The target was the bacterial co-chaperonin GroES: MKFKPLADRILGKIEEQEQKTESGIIIPDTAKEKPQKAKVEAVGGDVEHVKVGDLVLFAKYSGTELKLNDQDYIILKEDDVLGIFE

The starting antibody Fv, numbered sequentially along each of its heavy and light chains, was: VH: EVQLVQSGAEVKKPGESLKISCKGSGYSFTLYWIGWVRQMPGKGLEWMGIILPLFDESRYSPSFQGQVTISADKSITTAYLQWSSLKASDTAMYYCARGPSVLSQDAFGLWGQGTLVTVSS VL: DIVMTQTPLSSPVTLGQPASISCRSSQSLKGILKENDLSWLQQRPGQPPRLLIYEASNRASGVPDRFSGSGAGTDFTLKISRVEAEDVGVYYCMQEYRLPPTFGGGTKVEIK

This is the structural model for those sequences.
């Protein structure tokens, strides 16, 4: 099943947060920081800045969850993207 | 110190307007959701709504939509709850609480001390 | 709206004995990162709410280890292993999965 986002929407596959330190060093109090990231798999025709393959940051409560083929996706408007990891 | 400090108790009459405040300090105010919770005398807690100051984005619980206005002033790191016309049934304790930031999954773990609002003839 | 159903409404407990509080949500609270977005709050008489447990099972900073949370999805439990006098108050579960959050009806814990 293929999904094509329309307008300024982006289909992203949810990325899990990495939590390991290299040497087992105890993570500081900011260990609660769990930013939500998605790998962009498709973009709508009006999307101007985000591209397929980008890893994007978005806030909790943004977008609409979607399950496709037992995998977790999110539909975001481009304006809901806080940034792109490079 | 990271804290939320609310404005003082209010005694008002039905039909009057009111704006109460919640000042956040010691953290990046604009990045965190702030919400308002009502507790009527002898009753439980109920969420009224929340705001993310970064985008000036507010969301209301259905029973409070159109009944109150939630706003924030980023320059003084303060969130507000306001009524245009108070009713006696607005008599309650009101709390503010800080929740997640745009960068994290933080719980609503930081609470103000409460503002008692009394509305009576 | 996610409805939170909390039982019991009142839990009178002998000092030093355990207490157990149940919370059920009308839909799964499993968030997009697989966390359970369920918090437990304590409200002592005359005080603001205090966070005890977040993400169903994690104790907040400064919360004694006699408090523990468990559960996933729609069914959650708060346990106090040995109730102390300072634990008197009302306990609320709260979902943080969808905005705005919603509370359970509260459970009053008191010493009998």
């Amino acid at each position: 099943m293929k999904f094509k986002p329309l307008a300024d929407r982006i289909l992203g596959k949810i990325e899990e947060q990495e939590q390991k330190t290299e040497s087992g060093i105890i993570i500081p109090d900011t260990a609660k920081e769990k930013p939500q990231k998605a790998k962009v798999e498709a973009v709508g025709g009006d999307v101007e800045h985000v591209k397929v393959g980008d890893l994007v940051l978005f806030a909790k409560y943004s977008g609409t969850e979607l399950k496709l083929n037992d995998q977790d996706y999110i539909i975001l408007k481009e304006d809901d993207v806080l940034g792109i990891f490079e | 110190e990271v804290q939320l400090v609310q404005s003082g108790a209010e005694v008002k009459k039905p039909g009057e307007s009111l704006k109460i405040s919640c000042k956040g300090s010691g953290y990046s105010f604009t990045l965190y959701w702030i919400g308002w919770v009502r507790q009527m005398p002898g009753k439980g807690l109920e969420w009224m709504g929340i705001i993310l100051p970064l985008f000036d984005e507010s969301r209301y619980s259905p029973s409070f939509q159109g009944q109150v206005t939630i706003s924030a002033d980023k320059s003084i790191t303060t969130a507000y709850l306001q009524w245009s016309s108070l009713k006696a049934s607005d008599t309650a304790m009101y709390y503010c609480a800080r929740g997640p930031s745009v960068l994290s999954q933080d719980a609503f773990g930081l609470w103000g001390q409460g503002t008692l609002v009394t509305v009576s003839s | 709206d996610i409805v939170m159903t909390q039982t019991p409404l009142s839990s009178p407990v002998t000092l030093g004995q355990p207490a157990s509080i149940s919370c059920r949500s009308s839909q799964s609270l499993k968030g997009i990162l697989k966390e359970n977005d369920l918090s437990w709050l304590q409200q002592r008489p005359g005080q603001p709410p205090r966070l005890l447990i977040y993400e169903a099972s994690n104790r907040a900073s400064g919360v004694p280890d006699r408090f523990s949370g468990s559960g996933a999805g729609t069914d959650f439990t708060l346990k106090i292993s040995r109730v102390e006098a300072e634990d008197v108050g009302v306990y609320y579960c709260m979902q943080e999965y969808r905005l705005p959050p919603t509370f359970g009806g509260g459970t009053k814990v008191e010493i009998k």

All structures were generated computationally, and the effects on binding were predicted from them rather than measured.

Heavy Q105D was predicted to be detrimental to binding relative to the starting Fv, which served as the first parent. The glutamine, in CDR-H3, had rested against target K34 and hydrogen-bonded to target Q36 and K60, whereas the aspartate could not be placed reliably. Although a carboxylate might seem suited to the neighbouring lysines, aspartate is shorter than glutamine and lacks its hydrogen-bond donor, so it probably could not reproduce these interactions. Q105 was retained.

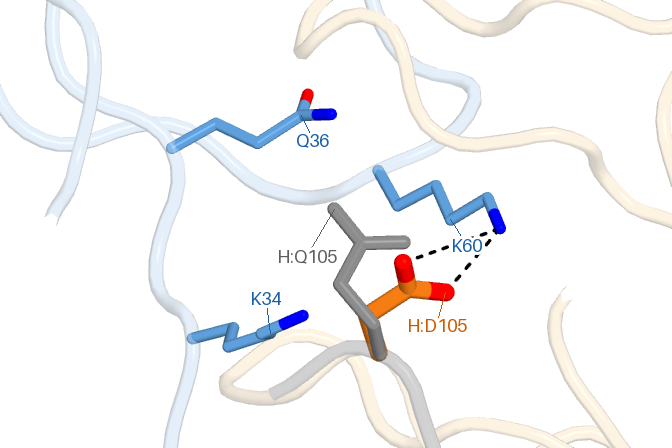
Heavy Q105D is shown with the old side chain in gray, the new one in orange and target K34, Q36 and K60 in blue. The close-ups each come from a single predicted structure, whose polar contacts are dashed; the text counts only contacts that most of the models share.

For the heavy F55K mutant, the modelled interface bound better. The phenylalanine in CDR-H2 had offered only a nonpolar contact with target L82. Lysine preserved it while adding a salt bridge to target D80 and a hydrogen bond to the backbone of target D79. Its aliphatic stem and charged tip apparently suited this mixed hydrophobic and acidic patch, outweighing the loss of the hydrogen bond between heavy Q105 and target Q36. This mutant became the parent.

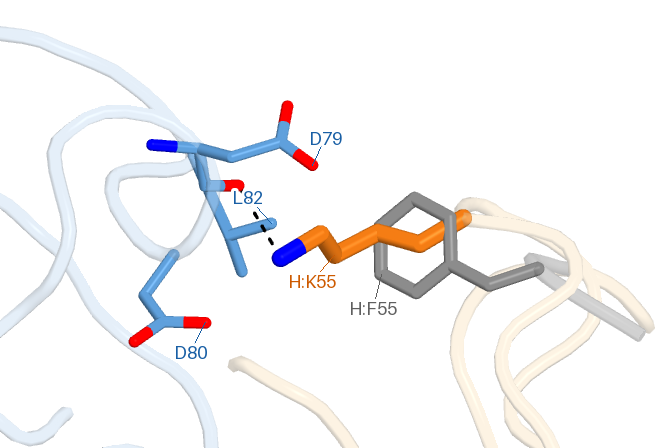
Heavy F55K is shown with target D79, D80 and L82.

The heavy W33Y mutant was expected to bind about as well as the parent. In CDR-H1, the tryptophan had lain against target Y61 and donated a hydrogen bond to the backbone of target K60. Tyrosine did the same and also leaned on that lysine, while target Y61 gained contact with heavy R59 and lost it with heavy P100. The exchange appeared to be an even one, and the edit was not kept.

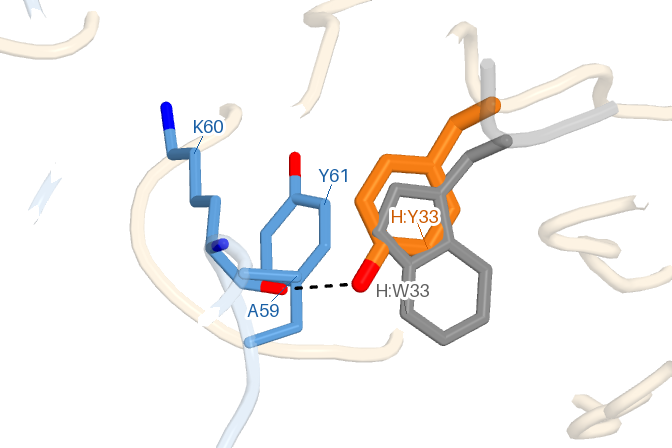
Heavy W33Y is shown with target A59, K60 and Y61.

Heavy S104A was computed to be neutral for binding. Serine and alanine alike only grazed target K32, E33 and K34 from this CDR-H3 position, suggesting that the serine hydroxyl contributed little. The parent was unchanged.

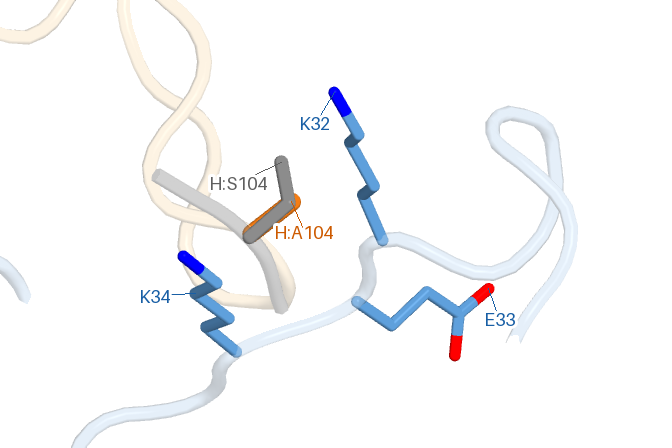
Heavy S104A is shown beside target K32, E33 and K34.

With heavy K55L, the interface was predicted to bind worse. Leucine maintained the contact with target L82 but could form neither the salt bridge to target D80 nor the hydrogen bond to the backbone of target D79. A new contact between light I32 and target F58 did not compensate. Together with the earlier phenylalanine, this result implied that the advantage of lysine lay in its ammonium group, and heavy K55 stayed.

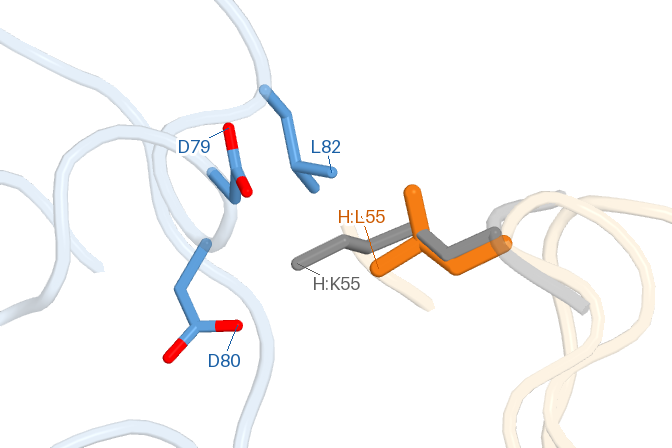
Heavy K55L is shown with target D79, D80 and L82.

The light E55D mutant was predicted to bind more avidly than the parent. The glutamate in CDR-L2 had only brushed target K34, and the shorter aspartate made no persistent contact with the target. The gain appeared in CDR-L1, where light K34 now lay against target E33 and formed a salt bridge with it. The benefit was therefore probably indirect, with the shorter side chain allowing the neighbouring loop to settle more favorably. The edit was carried forward.

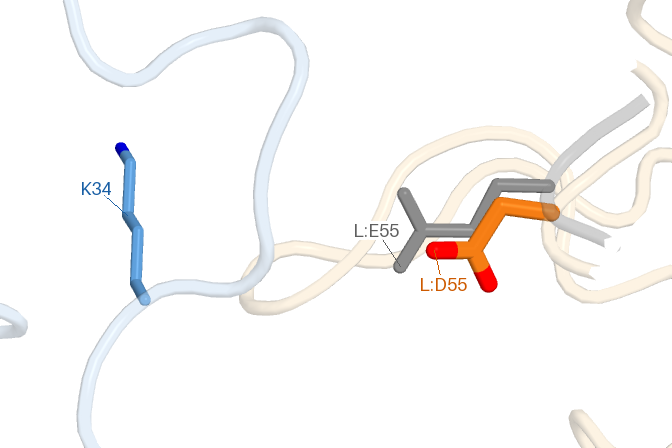
Light E55D is shown with target K34.

Light L33W was predicted to be strongly detrimental relative to the new parent. The leucine in CDR-L1 had nestled among target I14, K34, Q36 and F58, with a main-chain hydrogen bond to the backbone of target K34. Tryptophan still reached target I14, Q36 and F58 but lost its hold on target K34. Heavy Q105 also disengaged from target E33, and light K34 no longer rested against that residue. The indole was probably too bulky for this site, and the edit was dropped.

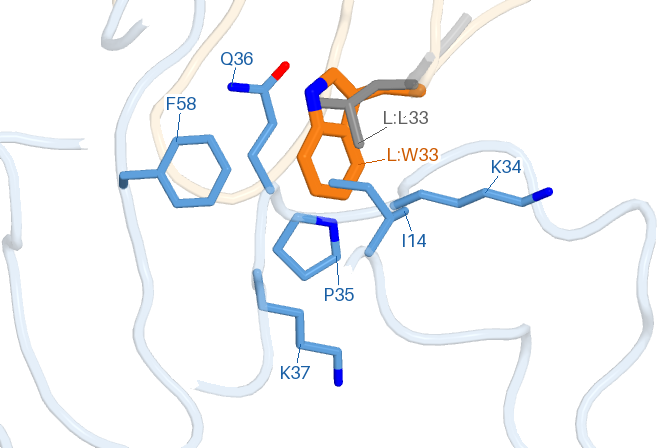
Light L33W is shown among target I14, K34, P35, Q36, K37 and F58.

For the light G31T mutant, computed binding was far worse. The glycine in CDR-L1 had made only glancing contact with target E65, and threonine formed no lasting contact, yet the Fv shifted on the target. The backbone hydrogen bonds from heavy S101 and V102 to target Q36 and from heavy Q105 to target E33 were lost, which a new salt bridge between light E35 and target K34 did not offset. Glycine may have permitted a loop conformation that a β-branched residue could not adopt, and it was retained.

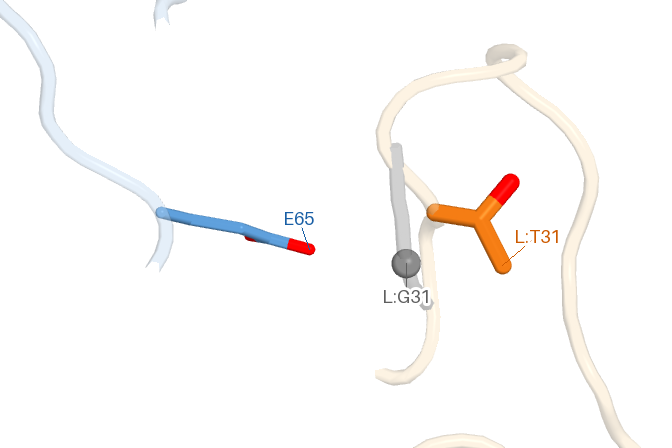
Light G31T is shown with target E65.

The light L33D mutant was expected to bind much less avidly than the parent. Whereas leucine had fitted against target I14, K34, Q36 and F58, aspartate had no well-defined placement. Burying a carboxylate beside isoleucine and phenylalanine would carry a large desolvation cost. Given the tryptophan result, the site appeared to require both hydrophobicity and moderate size, and the leucine stayed.

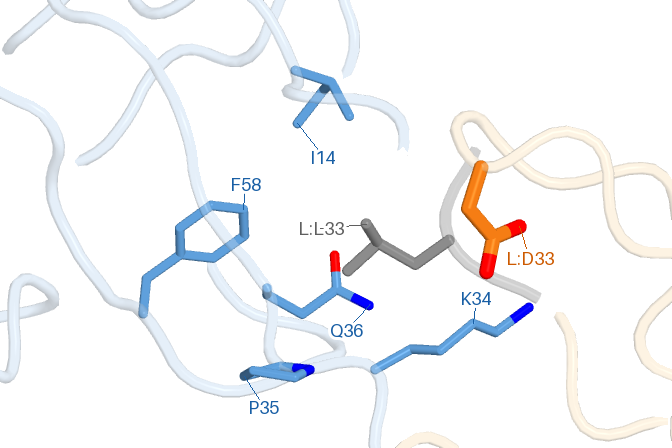
Light L33D is shown among target I14, K34, P35, Q36 and F58.

Light E35S was computed to be highly detrimental to binding. Neither side chain at this CDR-L1 position engaged the target consistently, so direct contacts did not explain the result. Elsewhere, heavy S101 and V102 lost their backbone hydrogen bonds to target Q36, and heavy Q105 exchanged its bond to target E33 for one to the backbone of target K34. The glutamate may have helped to organize the binding loops from within the antibody. The edit was discarded.

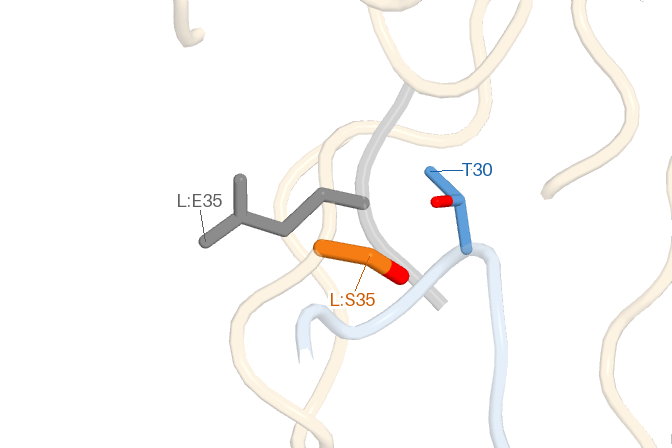
Light E35S is shown with target T30.

For heavy S104Y, the modelled interface bound worse. The serine had only skimmed target E33 and Q36, while tyrosine pressed against target E33, K34 and P35, and heavy L103 gained a main-chain hydrogen bond with target Q36. However, light L33 lost its backbone pairing with target K34, and heavy D106 came close to the similarly charged target E33. These costs apparently outweighed the added contact at a position that had tolerated the small alanine. The parent was kept.

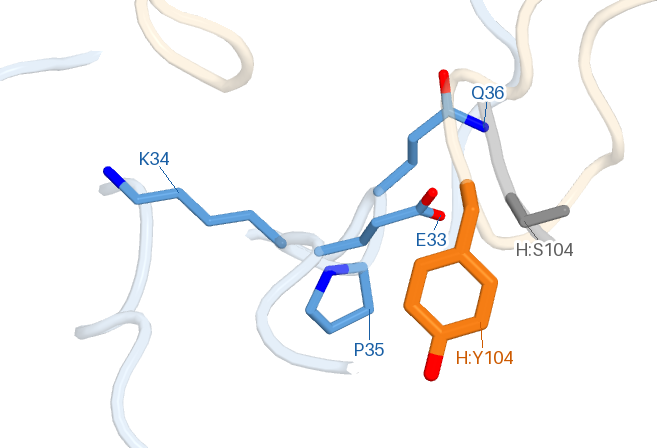
Heavy S104Y is shown beside target E33, K34, P35 and Q36.

The heavy I50L mutant was predicted to bind about as well as the parent. The isoleucine in CDR-H2 had touched target Y61, whereas leucine did not reliably reach the target. That contact seemed dispensable, perhaps because other antibody residues also surrounded the tyrosine. The edit was not adopted.

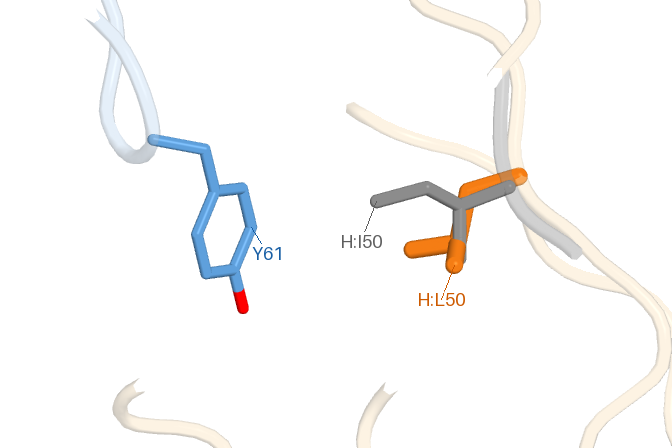
Heavy I50L is shown with target Y61.

Heavy W33F was predicted to be beneficial relative to the parent. Phenylalanine gave up the hydrogen bond that tryptophan had made to the backbone of target K60, but it lay against target A59 and K60 as well as Y61. An unfavorable approach of light K34 to target K60 also disappeared. Since tyrosine had preserved the hydrogen bond without benefit, the fit of a compact, nonpolar ring probably mattered more here than a polar group. This mutant became the parent.

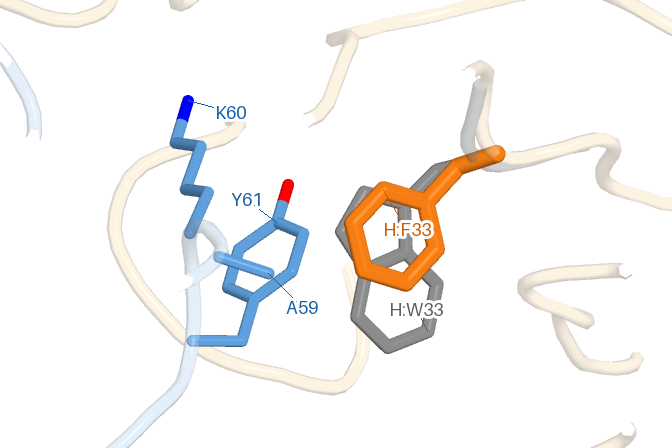
Heavy W33F is shown with target A59, K60 and Y61.

With light K34Q, the interface was computed to bind worse. The lysine had lain along target E33, whereas glutamine contacted target K60 instead. CDR-H3 also rearranged: heavy L103 and Q105 gained hydrogen bonds to the backbone of target K34, but heavy S101 and V102 lost theirs to target Q36, and heavy L103 left target L57. A positive charge near target E33 may have helped to hold that target loop in register. The lysine was retained.

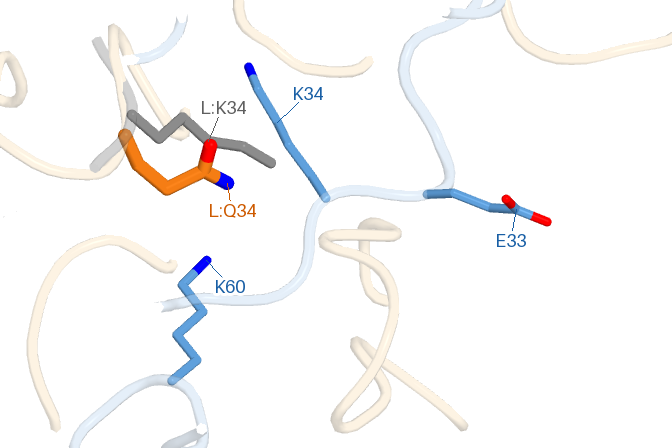
Light K34Q is shown with target E33, K34 and K60.

The light P101L mutant was expected to bind more avidly than the parent. The proline in CDR-L3 had scarcely reached target Y61, whereas leucine sat against the ring, and heavy P100 also regained contact with it. The longer hydrophobic side chain probably enclosed the tyrosine more completely between the heavy and light chains. The predicted gain came despite the return of light K34 to the vicinity of target K60, and the edit was carried forward.

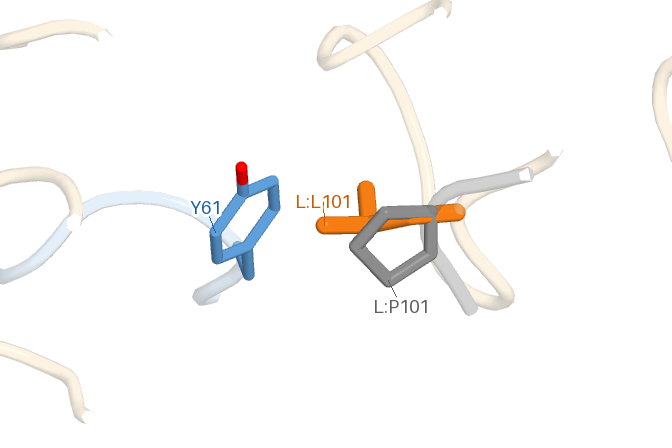
Light P101L is shown with target Y61.

Light Y97V was predicted to be neutral for binding. The tyrosine in CDR-L3 had rested on target E65 and hydrogen-bonded to it, while valine only grazed target K60 and Y61. Heavy P100 and L103 lost touch with target Y61 and L57, respectively, and heavy V102 lost its bond to target Q36. In return, light K34 formed a salt bridge with target D72, light I32 met target F58, and heavy L103 paired with the backbone of target K34. These changes apparently balanced, and the parent was unchanged.

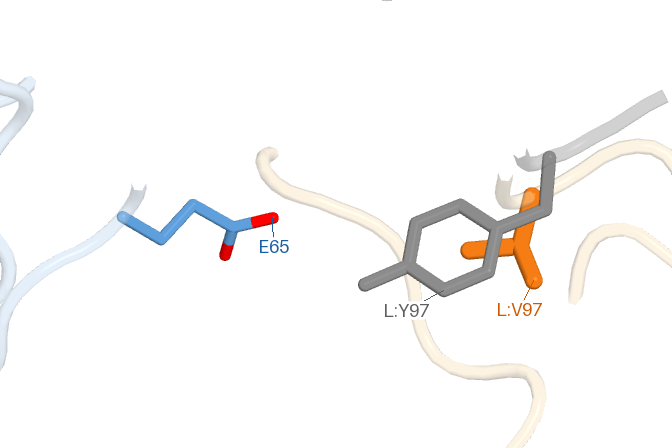
Light Y97V is shown with target E65.

For the heavy P100L mutant, the modelled interface bound far worse. Leucine contacted target K60 and Y61 just as the CDR-H3 proline had, but the Fv moved on the target. Heavy F33 separated from target A59, heavy L103 left target L57, and heavy V102 lost its hydrogen bond to target Q36. Gains elsewhere, including heavy L54 against target L82 and a renewed salt bridge from heavy K55 to target D80, did not compensate. The rigidity of proline probably set the course of the loop, and it was kept.

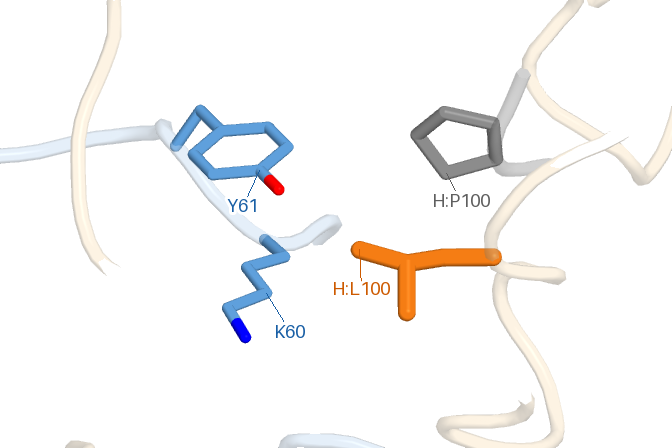
Heavy P100L is shown with target K60 and Y61.

The heavy F33D mutant was predicted to bind less avidly than the parent. The phenyl ring had covered target A59, K60 and Y61, whereas aspartate made only marginal contact with the tyrosine. Light L33 also lost contact with target Q36, and heavy E57 approached the likewise acidic target D80. All the aromatic residues tried here had provided a broad surface for target Y61, which a short carboxylate presumably could not replace. The edit was dropped.

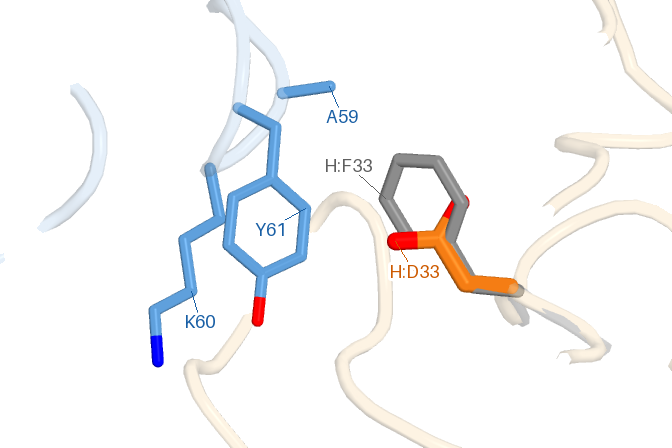
Heavy F33D is shown with target A59, K60 and Y61.

The best design overall combined heavy W33F/F55K with light E55D/P101L. Its interface was modelled with confidence, and it was predicted to bind far better than the starting Fv.

Its sequence was: VH: EVQLVQSGAEVKKPGESLKISCKGSGYSFTLYFIGWVRQMPGKGLEWMGIILPLKDESRYSPSFQGQVTISADKSITTAYLQWSSLKASDTAMYYCARGPSVLSQDAFGLWGQGTLVTVSS VL: DIVMTQTPLSSPVTLGQPASISCRSSQSLKGILKENDLSWLQQRPGQPPRLLIYDASNRASGVPDRFSGSGAGTDFTLKISRVEAEDVGVYYCMQEYRLPLTFGGGTKVEIK

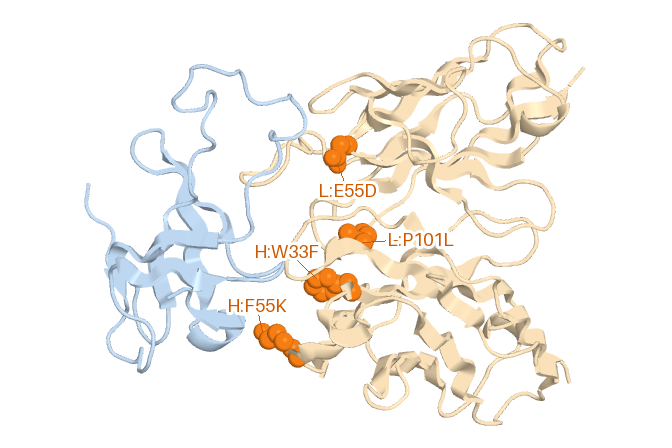
The final complex is shown with the target in pale blue, the Fv in pale orange and the side chains that differ from the start as orange spheres.

Taken together, the predictions favored a hydrophobic enclosure for target Y61, with a compact aromatic ring at heavy 33 and leucine at light 101, alongside heavy P100 and light L99. They favored a medium-sized aliphatic residue at light 33, against target I14 and F58. Lysine was preferred at heavy 55, beside target D79, D80 and L82, and at light 34, facing target E33, while the shorter acid was preferred at light 55. Glutamine suited heavy 105, next to target E33, Q36 and K60, and a small residue suited heavy 104.

The predictions disfavored aspartate at heavy 33, heavy 105 and light 33, large rings at light 33 and heavy 104, and purely nonpolar side chains at heavy 55. They also favored leaving light G31, light E35 and heavy P100 in place. These residues probably shaped the binding loops, since each replacement tried disrupted hydrogen bonding between the CDR-H3 backbone and target Q36 and carried a large predicted cost.